A protein surface that mixes charged side chains, nonpolar patches and exposed backbone poses several chemical problems at once. A binder has to cover the nonpolar parts closely while offering new partners to the polar groups that it strips of water. The site considered here, formed from helices, strands and a loop, lay on a bacterial polymerase beta nucleotidyltransferase domain-containing protein, and the binder was a nanobody (VHH).

Target sequence: MLTATDSAFTASSLREKAQPVIAEATRLLVAEFQPEQVWLFGSYAWGEPTEDSDLDLLVLVRDAEATSIQHVRQARRCLRSIDMAKDVLLQSKASFDRYKDVRASMSHQIAREGVLMYGGE

Starting nanobody sequence: ELQLVESGGGLVQAGGSLTVSCAASGFDIRYSAMHWSRQAPGKERELVATIDFLGRITYADTVKGRFTISRDNAKNTLYLQMNSLKPEDTAMYYCARSWFNNLNNLYWGQGTQVTVSG

Modelled complex:
Amino acid sequence: MLTATDSAFTASSLREKAQPVIAEATRLLVAEFQPEQVWLFGSYAWGEPTEDSDLDLLVLVRDAEATSIQHVRQARRCLRSIDMAKDVLLQSKASFDRYKDVRASMSHQIAREGVLMYGGE
Amino acid sequence: ELQLVESGGGLVQAGGSLTVSCAASGFDIRYSAMHWSRQAPGKERELVATIDFLGRITYADTVKGRFTISRDNAKNTLYLQMNSLKPEDTAMYYCARSWFNNLNNLYWGQGTQVTVSG
């Protein structure tokens, strides 16, 4: 019999089960893009994930030209072996830094509440 | 279910070496950030070494060059090899686990005592 804390218990279990997958996804993105940083955001970082939740990853690259539609497709292809629904974003580090102090921006929320998976701080 | 059990502490002479171990259960250390911290009498707990899930290692300046953190994924065990030990290294040594880089939610072992005489 489950209680009002069932969502928190389920979210904790899902987060623990996802850990090897998140780690492998990060490793693959780092190998593919040699990025400056990789961030985990969304429900796996700051919320309570459900079985329907996407794995949300942001890849920060040095070269703004490496954020095209072709590069997004490359990121999805390099993660094709990852058995989770996923949302992978690419952005230049410069663009991220420009918007991270803009309170309404996604960059602001990620910088404050995300999990830095790779790269220097 | 999550457990961290440190062992291998003891009394050692200054200049000597000692390896402490941390056996983990209830999770796979391969995909976690694992830490060694220490607490000397009357002092605050100090982070000594970290190895993250990508194999990146960080040391405190006070131990850099003398201590080596490592892990054996098959045994699910974390190690700290301590060389050139000094009396200042005397402390209770704690193993800890964090979910990736989230240092706000550490799970701690019970510790193993290292005493350096001389």

Every structure and outcome below reflects a computational prediction of the interface, and none was measured in a laboratory. Residues are numbered sequentially along each chain, without an antibody numbering scheme. Each variant was made from, and compared with, the best design so far, called the template.

In the first template, Tyr31 of CDR1 lay against the target's Gln19, Pro20 and Ala23, and its backbone hydrogen bonded to Gln19. In CDR2, Phe53 met the target's Ala23, Thr26 and Met117, and Leu54 met its Tyr118. From CDR3, Trp99 and Phe100 covered the target helix around Gln19 and Ile22, Arg97 paired with the target's Glu16, and Asn101 hydrogen bonded to the target backbone at Leu116.

The first variant carried F53L in CDR2, and predicted affinity decreased. The phenylalanine ring had bridged Ala23 and Thr26 of the target and Met117 on a nearby target strand. Leucine is also nonpolar, but it is smaller and has no flat face, so it may have spanned that gap less well. The variant could not be placed reliably on the target, leaving its contacts unknown.

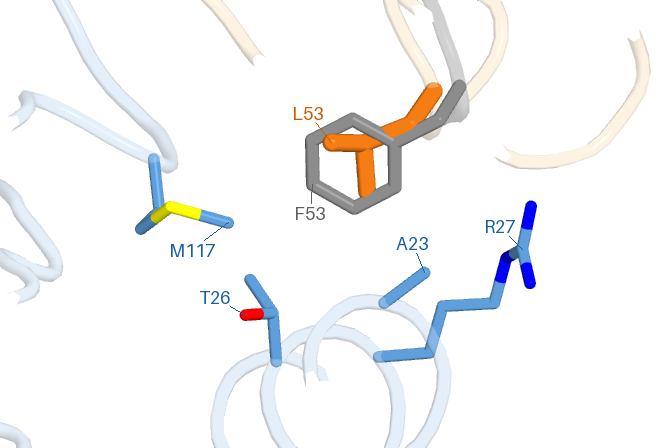
F53L is shown with the old side chain in gray, the new one in orange, and target residues Ala23, Thr26, Arg27 and Met117 in blue. Dashes in these pictures mark polar contacts in a single prediction; only those that persist from model to model count as bonds in the text.

Combining Y31M in CDR1 with F100W in CDR3 had a strongly negative predicted effect. Both original rings had rested on the target's Gln19 and Ala23, with Phe100 also reaching its Ile22 and Met117. No dependable binding geometry emerged. A flexible methionine might have packed less well, or the larger indole might have been crowded, but the two effects could not be separated.

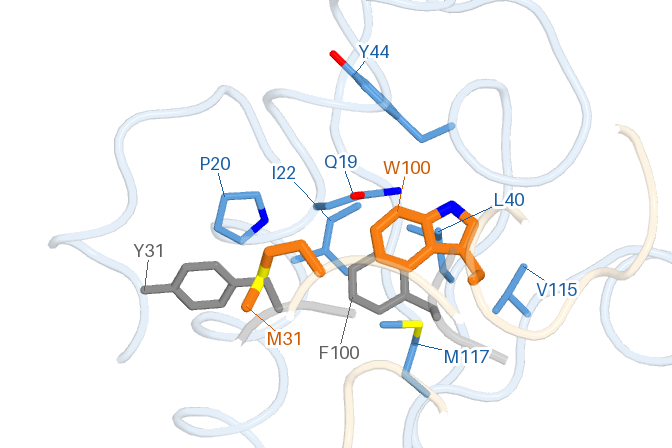
Y31M and F100W are shown among target residues including Gln19, Pro20, Ile22 and Met117.

With Y31F in CDR1 and N101I in CDR3, predicted affinity decreased sharply. These mutations removed the tyrosine hydroxyl and the amide of Asn101, the residue that had hydrogen bonded to the target's Leu116 backbone. Isoleucine also branches close to the main chain, which can restrict the shape of a loop. The modelled complex was too uncertain to show whether either change mattered more.

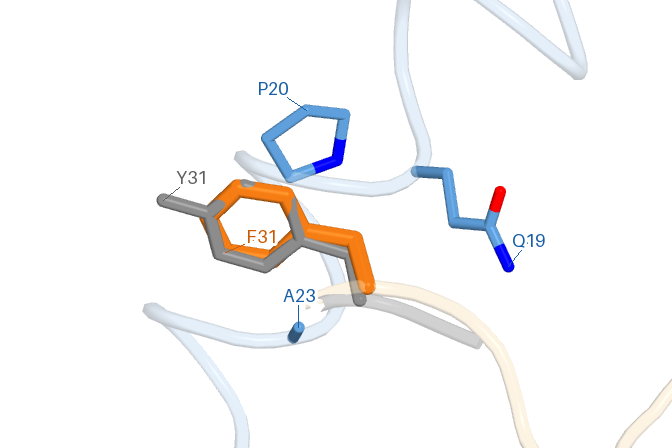
Y31F is overlaid on the template's pose beside target residues Gln19, Pro20 and Ala23.

The predicted effect of S32D, in CDR1, was negative. Ser32 had only grazed the target's Gln19, and the variant had no trustworthy placement. Aspartate is larger than serine and much more costly to remove from water, so it may have been hard to accommodate even where the original contact was light.

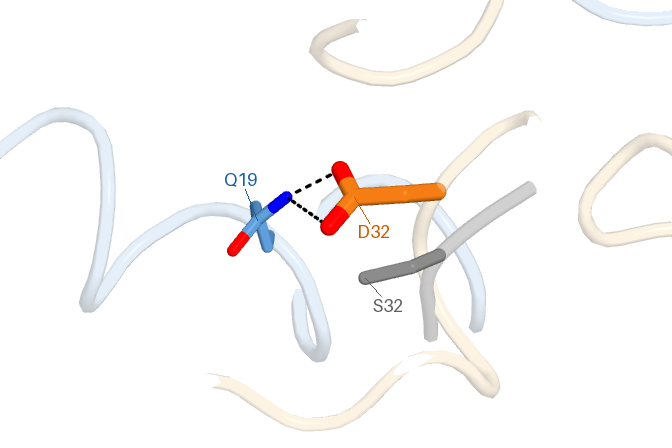
S32D is shown beside the target's Gln19.

The CDR3 mutation N102D increased predicted affinity. Asn102 had lacked a consistent partner, whereas Asp102 formed a salt bridge with the target's Arg15 and lay against its Val115. Nearby, the binder's Trp99 gained a hydrogen bond to the Arg15 backbone and contact with the target's Tyr44. Exchanging an amide for a carboxylate adds charge with little change of shape, and this probably helped secure the loop beside the arginine. The variant became the template.

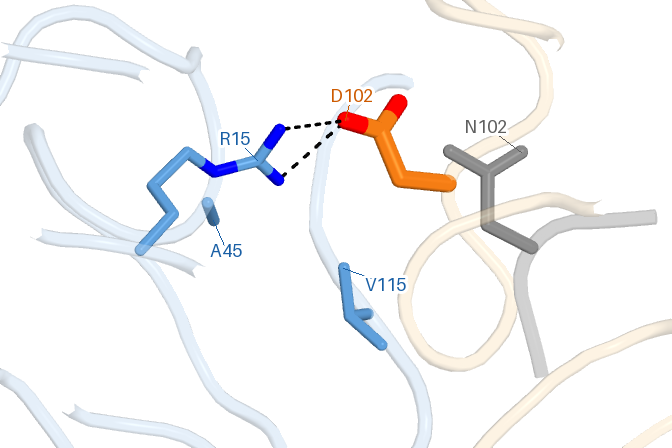
N102D is shown with target residues Arg15, Ala45 and Val115.

At the neighboring position, N101L had a large negative predicted effect. In this template Asn101 only brushed the target's Val115 and Leu116. Leucine made fuller contact with Leu116, and the binder's Phe53 and Trp99 gained contacts with the target's Thr26 and Val115, respectively. However, Trp99 lost its hydrogen bond to the target's Arg15 backbone. The extra nonpolar contact may have come at the price of a less favorable loop arrangement.

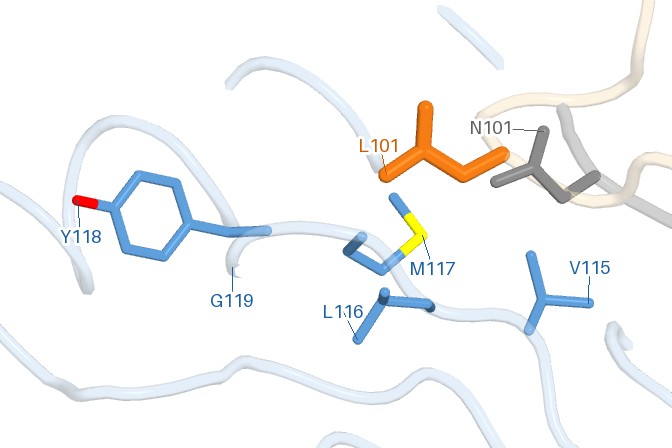
N101L is shown beside the target segment from Val115 to Gly119.

Predicted affinity decreased greatly with W99H in CDR3. Besides bonding to the backbone of the target's Arg15, the tryptophan had nestled against that residue and the target's Ile22, Leu40 and Tyr44. Histidine retains an aromatic ring and can donate a hydrogen bond, but it is smaller and more polar. It probably could not fill the same space, although no reliable structure was available to confirm this.

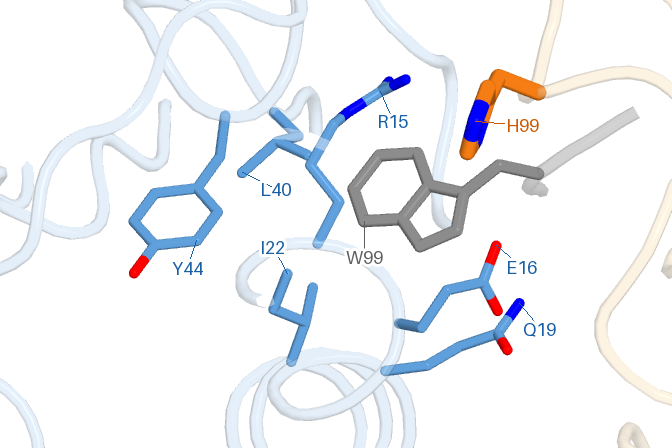
W99H is overlaid on the template's pose with target residues including Arg15, Ile22, Leu40 and Tyr44.

For W99Q, at the same position, the predicted effect was strongly negative. Glutamine can also donate a hydrogen bond, yet it offers little nonpolar surface to the target's Ile22 and Leu40, and the binding geometry was again unresolved. Together, the two replacements suggested that a donor alone was insufficient and that the broad indole ring mattered.

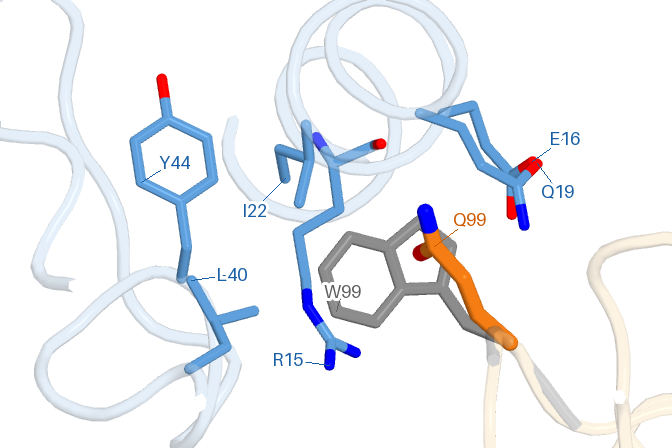
W99Q is overlaid on the template's pose near target residues including Arg15, Gln19, Ile22 and Leu40.

The variant with R97Y in CDR3 showed a steep decrease in predicted affinity. Arg97 had made a salt bridge with the target's Glu16 and a hydrogen bond to its Gln19, about one helical turn away. A long side chain ending in a charged group with several donors is well suited to such a pair. Neutral, rigid tyrosine presumably could not serve both, though its own position remained uncertain.

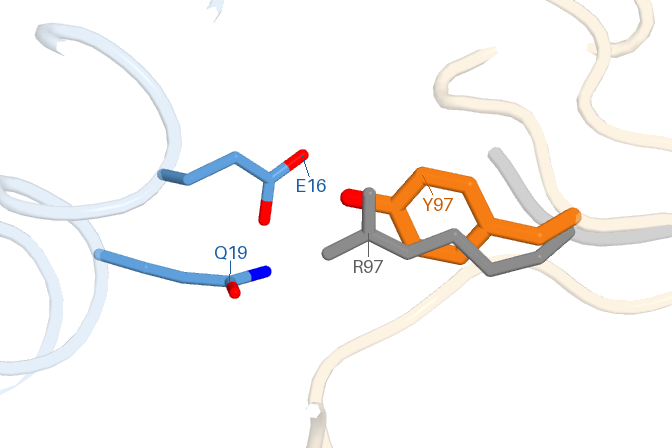
R97Y is overlaid on the template's pose beside target residues Glu16 and Gln19.

Together, F53W in CDR2 and N101F in CDR3 greatly decreased predicted affinity. In the template, Phe53 leaned on the target's Met117, and Asn101 skimmed its Val115 and Leu116. Both mutations therefore added bulk against the same strand. Crowding was a possible cause, but without a credible model of the complex neither mutation could be singled out.

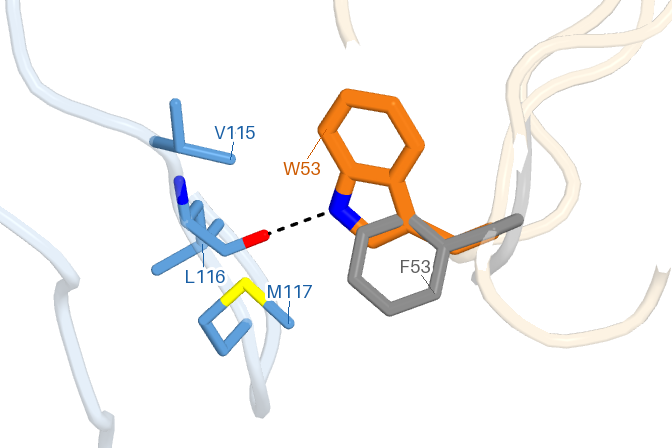
F53W is shown with target residues Val115, Leu116 and Met117.

The mutation F100S in CDR3 had a strongly negative predicted effect. Phe100 had linked Gln19 and Ile22 on the target helix with Met117 on the target strand. Small, polar serine would be expected to leave that largely nonpolar patch uncovered, which may be why the prediction found no convincing way to seat the variant.

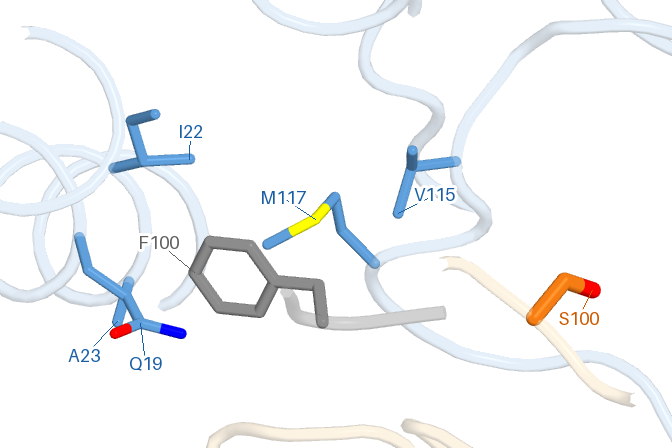
F100S is overlaid on the template's pose with target residues Gln19, Ile22, Ala23, Val115 and Met117.

Farther along CDR3, N104R had a positive predicted effect. Asn104 had made no lasting contact, but arginine reached the target backbone and hydrogen bonded at Ala45 and Glu113. Backbone carbonyls are good acceptors for a guanidinium group. The new positive charge also sat close to the target's Arg15, and the hydrogen bonds apparently outweighed any repulsion. Arg104 joined Asp102 in the template.

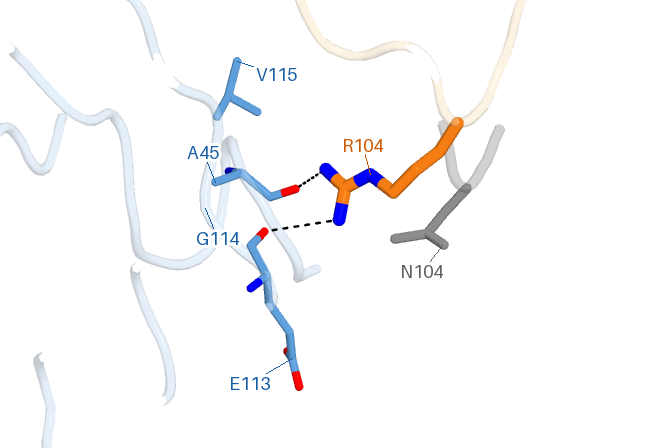
N104R is shown with target residues Ala45, Glu113, Gly114 and Val115.

With Y31L in CDR1 and L54Y in CDR2, predicted affinity increased. Leu31 gave up the target's Pro20 but stayed against Gln19 and Ala23, keeping the hydrogen bond from its own backbone to Gln19. Where Leu54 had touched the target's Tyr118, Tyr54 lay along its Leu116, Gly120 and Glu121 and hydrogen bonded to the Leu116 backbone. A ring tipped with a hydroxyl can suit such a partly polar surface.

Elsewhere, the binder's framework residue Leu2 gained contact with the target's Glu16. The binder's Phe53 lost contact with the target's Ala23, and Asn101 lost its bond to the Leu116 backbone, which had come and gone between templates. This comparison alone could not divide the credit, and both mutations were carried forward.

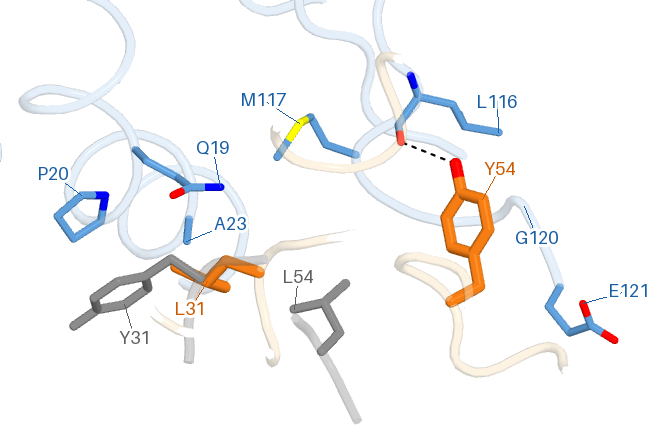
Y31L and L54Y are shown with target residues including Gln19, Ala23, Leu116, Gly120 and Glu121.

Predicted affinity decreased with D52E in CDR2. Neither aspartate nor glutamate engaged the target consistently. Even so, the hydrogen bond to the target's Leu116 backbone passed from the binder's Tyr54 back to Asn101, and Leu2 parted from the target's Glu16. The extra methylene may have acted indirectly, by altering how CDR2 presented Tyr54.

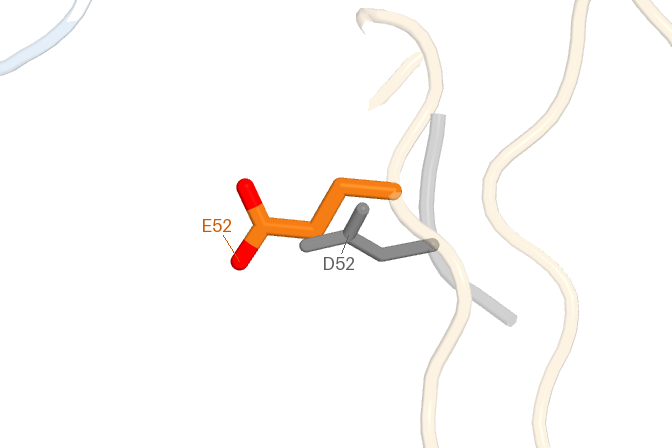
D52E is shown with no target residue close enough to be drawn.

When N101L was tried on this newer template, its predicted effect was negative. Asparagine had grazed the target's Val115, and leucine made only light contact with Val115 and Leu116. The binder's Phe53 gained the target's Ala23 and Thr26, while Leu31 traded Ala23 for the target's Pro20. Tyr54 lost its bond to the Leu116 backbone, and Leu2 left the target's Glu16. In both templates, then, leucine at this position coincided with the loss of a hydrogen bond elsewhere, suggesting that it shifted the binder's fit.

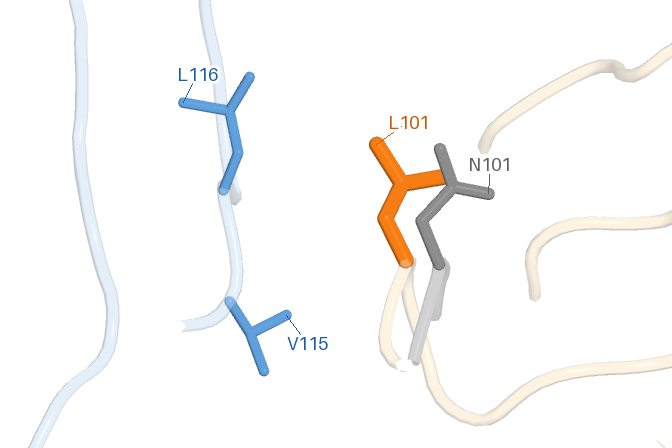
N101L is shown beside target residues Val115 and Leu116.

The reversion R104N in CDR3 decreased predicted affinity. The hydrogen bonds to the target backbone at Ala45 and Glu113 disappeared, and the shorter asparagine found no regular partner. Removing the positive charge near the target's Arg15 evidently did not compensate, which supported the view that arginine's reach was useful here.

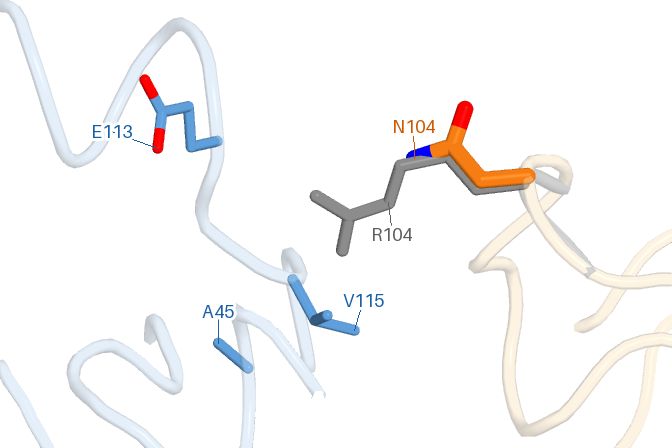
R104N is shown with target residues Ala45, Glu113 and Val115.

For F100M in CDR3, the predicted effect was large and negative. Methionine touched the target's Gln19, Ile22 and Met117, as phenylalanine had, and added Ala23, so its own contacts did not explain the result. Packing shifted around the binder's Leu31, Phe53 and Tyr54, while Tyr54 lost its bond to the target's Leu116 and Leu2 lost the target's Glu16. A rigid ring may have supported the surrounding interface in a way that a flexible chain could not.

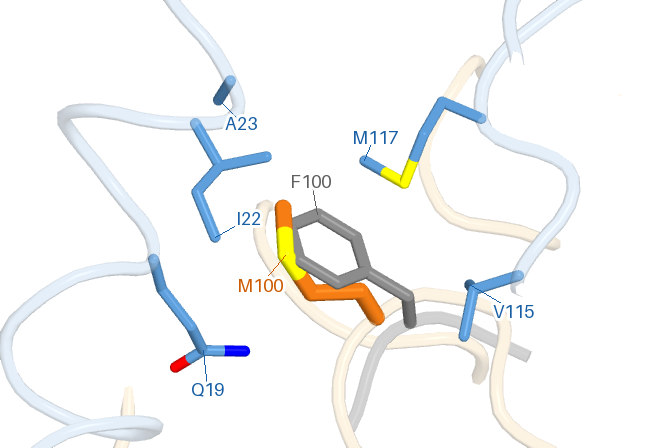
F100M is shown with target residues Gln19, Ile22, Ala23, Val115 and Met117.

Restoring the CDR1 tyrosine with L31Y decreased predicted affinity. Tyr31 kept the backbone hydrogen bond to the target's Gln19 and the packing against Gln19 and Ala23, and it regained the target's Pro20. These contacts offered no clear reason for the decrease. The variant did isolate position 31, however, showing that the predictions preferred leucine to tyrosine when Tyr54 was present.

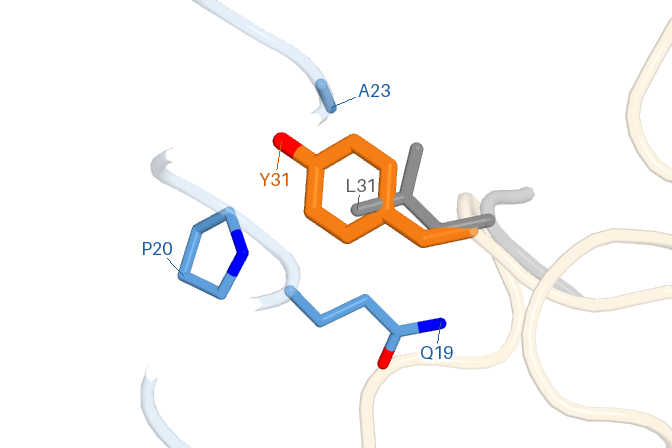
L31Y is shown with target residues Gln19, Pro20 and Ala23.

Pairing D28T in CDR1 with D52E in CDR2 had a strongly negative predicted effect. Neither position held a stable target contact before or after. As with D52E alone, Asn101 replaced Tyr54 in bonding to the target's Leu116 backbone, and Leu2 lost the target's Glu16. Leu31 also picked up the target's Pro20. The larger decrease suggested an added cost from D28T in this combination, for which the contacts gave no clear cause.

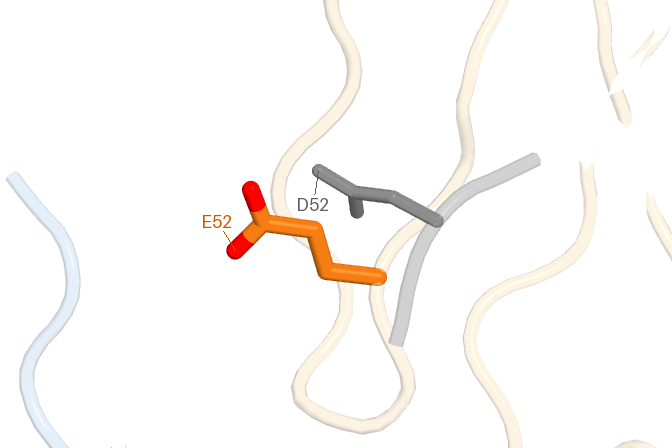
D52E is shown without target residues, none being near enough to draw.

The best design overall was the template carrying Y31L, L54Y, N102D and N104R. Its predicted affinity had increased greatly over that of the starting nanobody, and its interface was modelled with confidence.

Final nanobody sequence: ELQLVESGGGLVQAGGSLTVSCAASGFDIRLSAMHWSRQAPGKERELVATIDFYGRITYADTVKGRFTISRDNAKNTLYLQMNSLKPEDTAMYYCARSWFNDLRNLYWGQGTQVTVSG

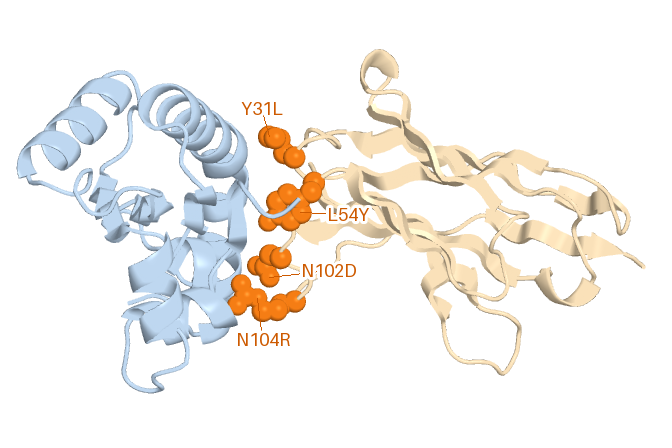
The whole final complex is shown with the target in pale blue, the binder in pale orange, and the side chains that differ from the start as orange spheres.

Against this target, the predictions favored an aromatic core in CDR3 with polar anchors on either side. The core needed a broad indole at binder position 99, against the target's Arg15, Gln19, Ile22 and Leu40, and a phenyl ring at 100, between the target's Ile22 and Met117. The favored anchors were arginine at 97 for the target's Glu16 and Gln19, aspartate at 102 for its Arg15, and arginine at 104 for its backbone at Ala45 and Glu113. Outside CDR3, the preferred design placed Leu31 on the target helix, Phe53 on the target's Met117, and Tyr54 where it could both pack and hydrogen bond at the target's Leu116, although the benefit of Tyr54 alone was not established.

The predictions disfavored smaller or more flexible replacements for the rings at binder positions 53, 99 and 100, tyrosine in place of Arg97, aspartate at 32, and a longer acid at 52. They also favored keeping asparagine at 101 over nonpolar leucine. Extra packing was a poor guide by itself, since several variants that gained it while losing a hydrogen bond to the target backbone had lower predicted affinity.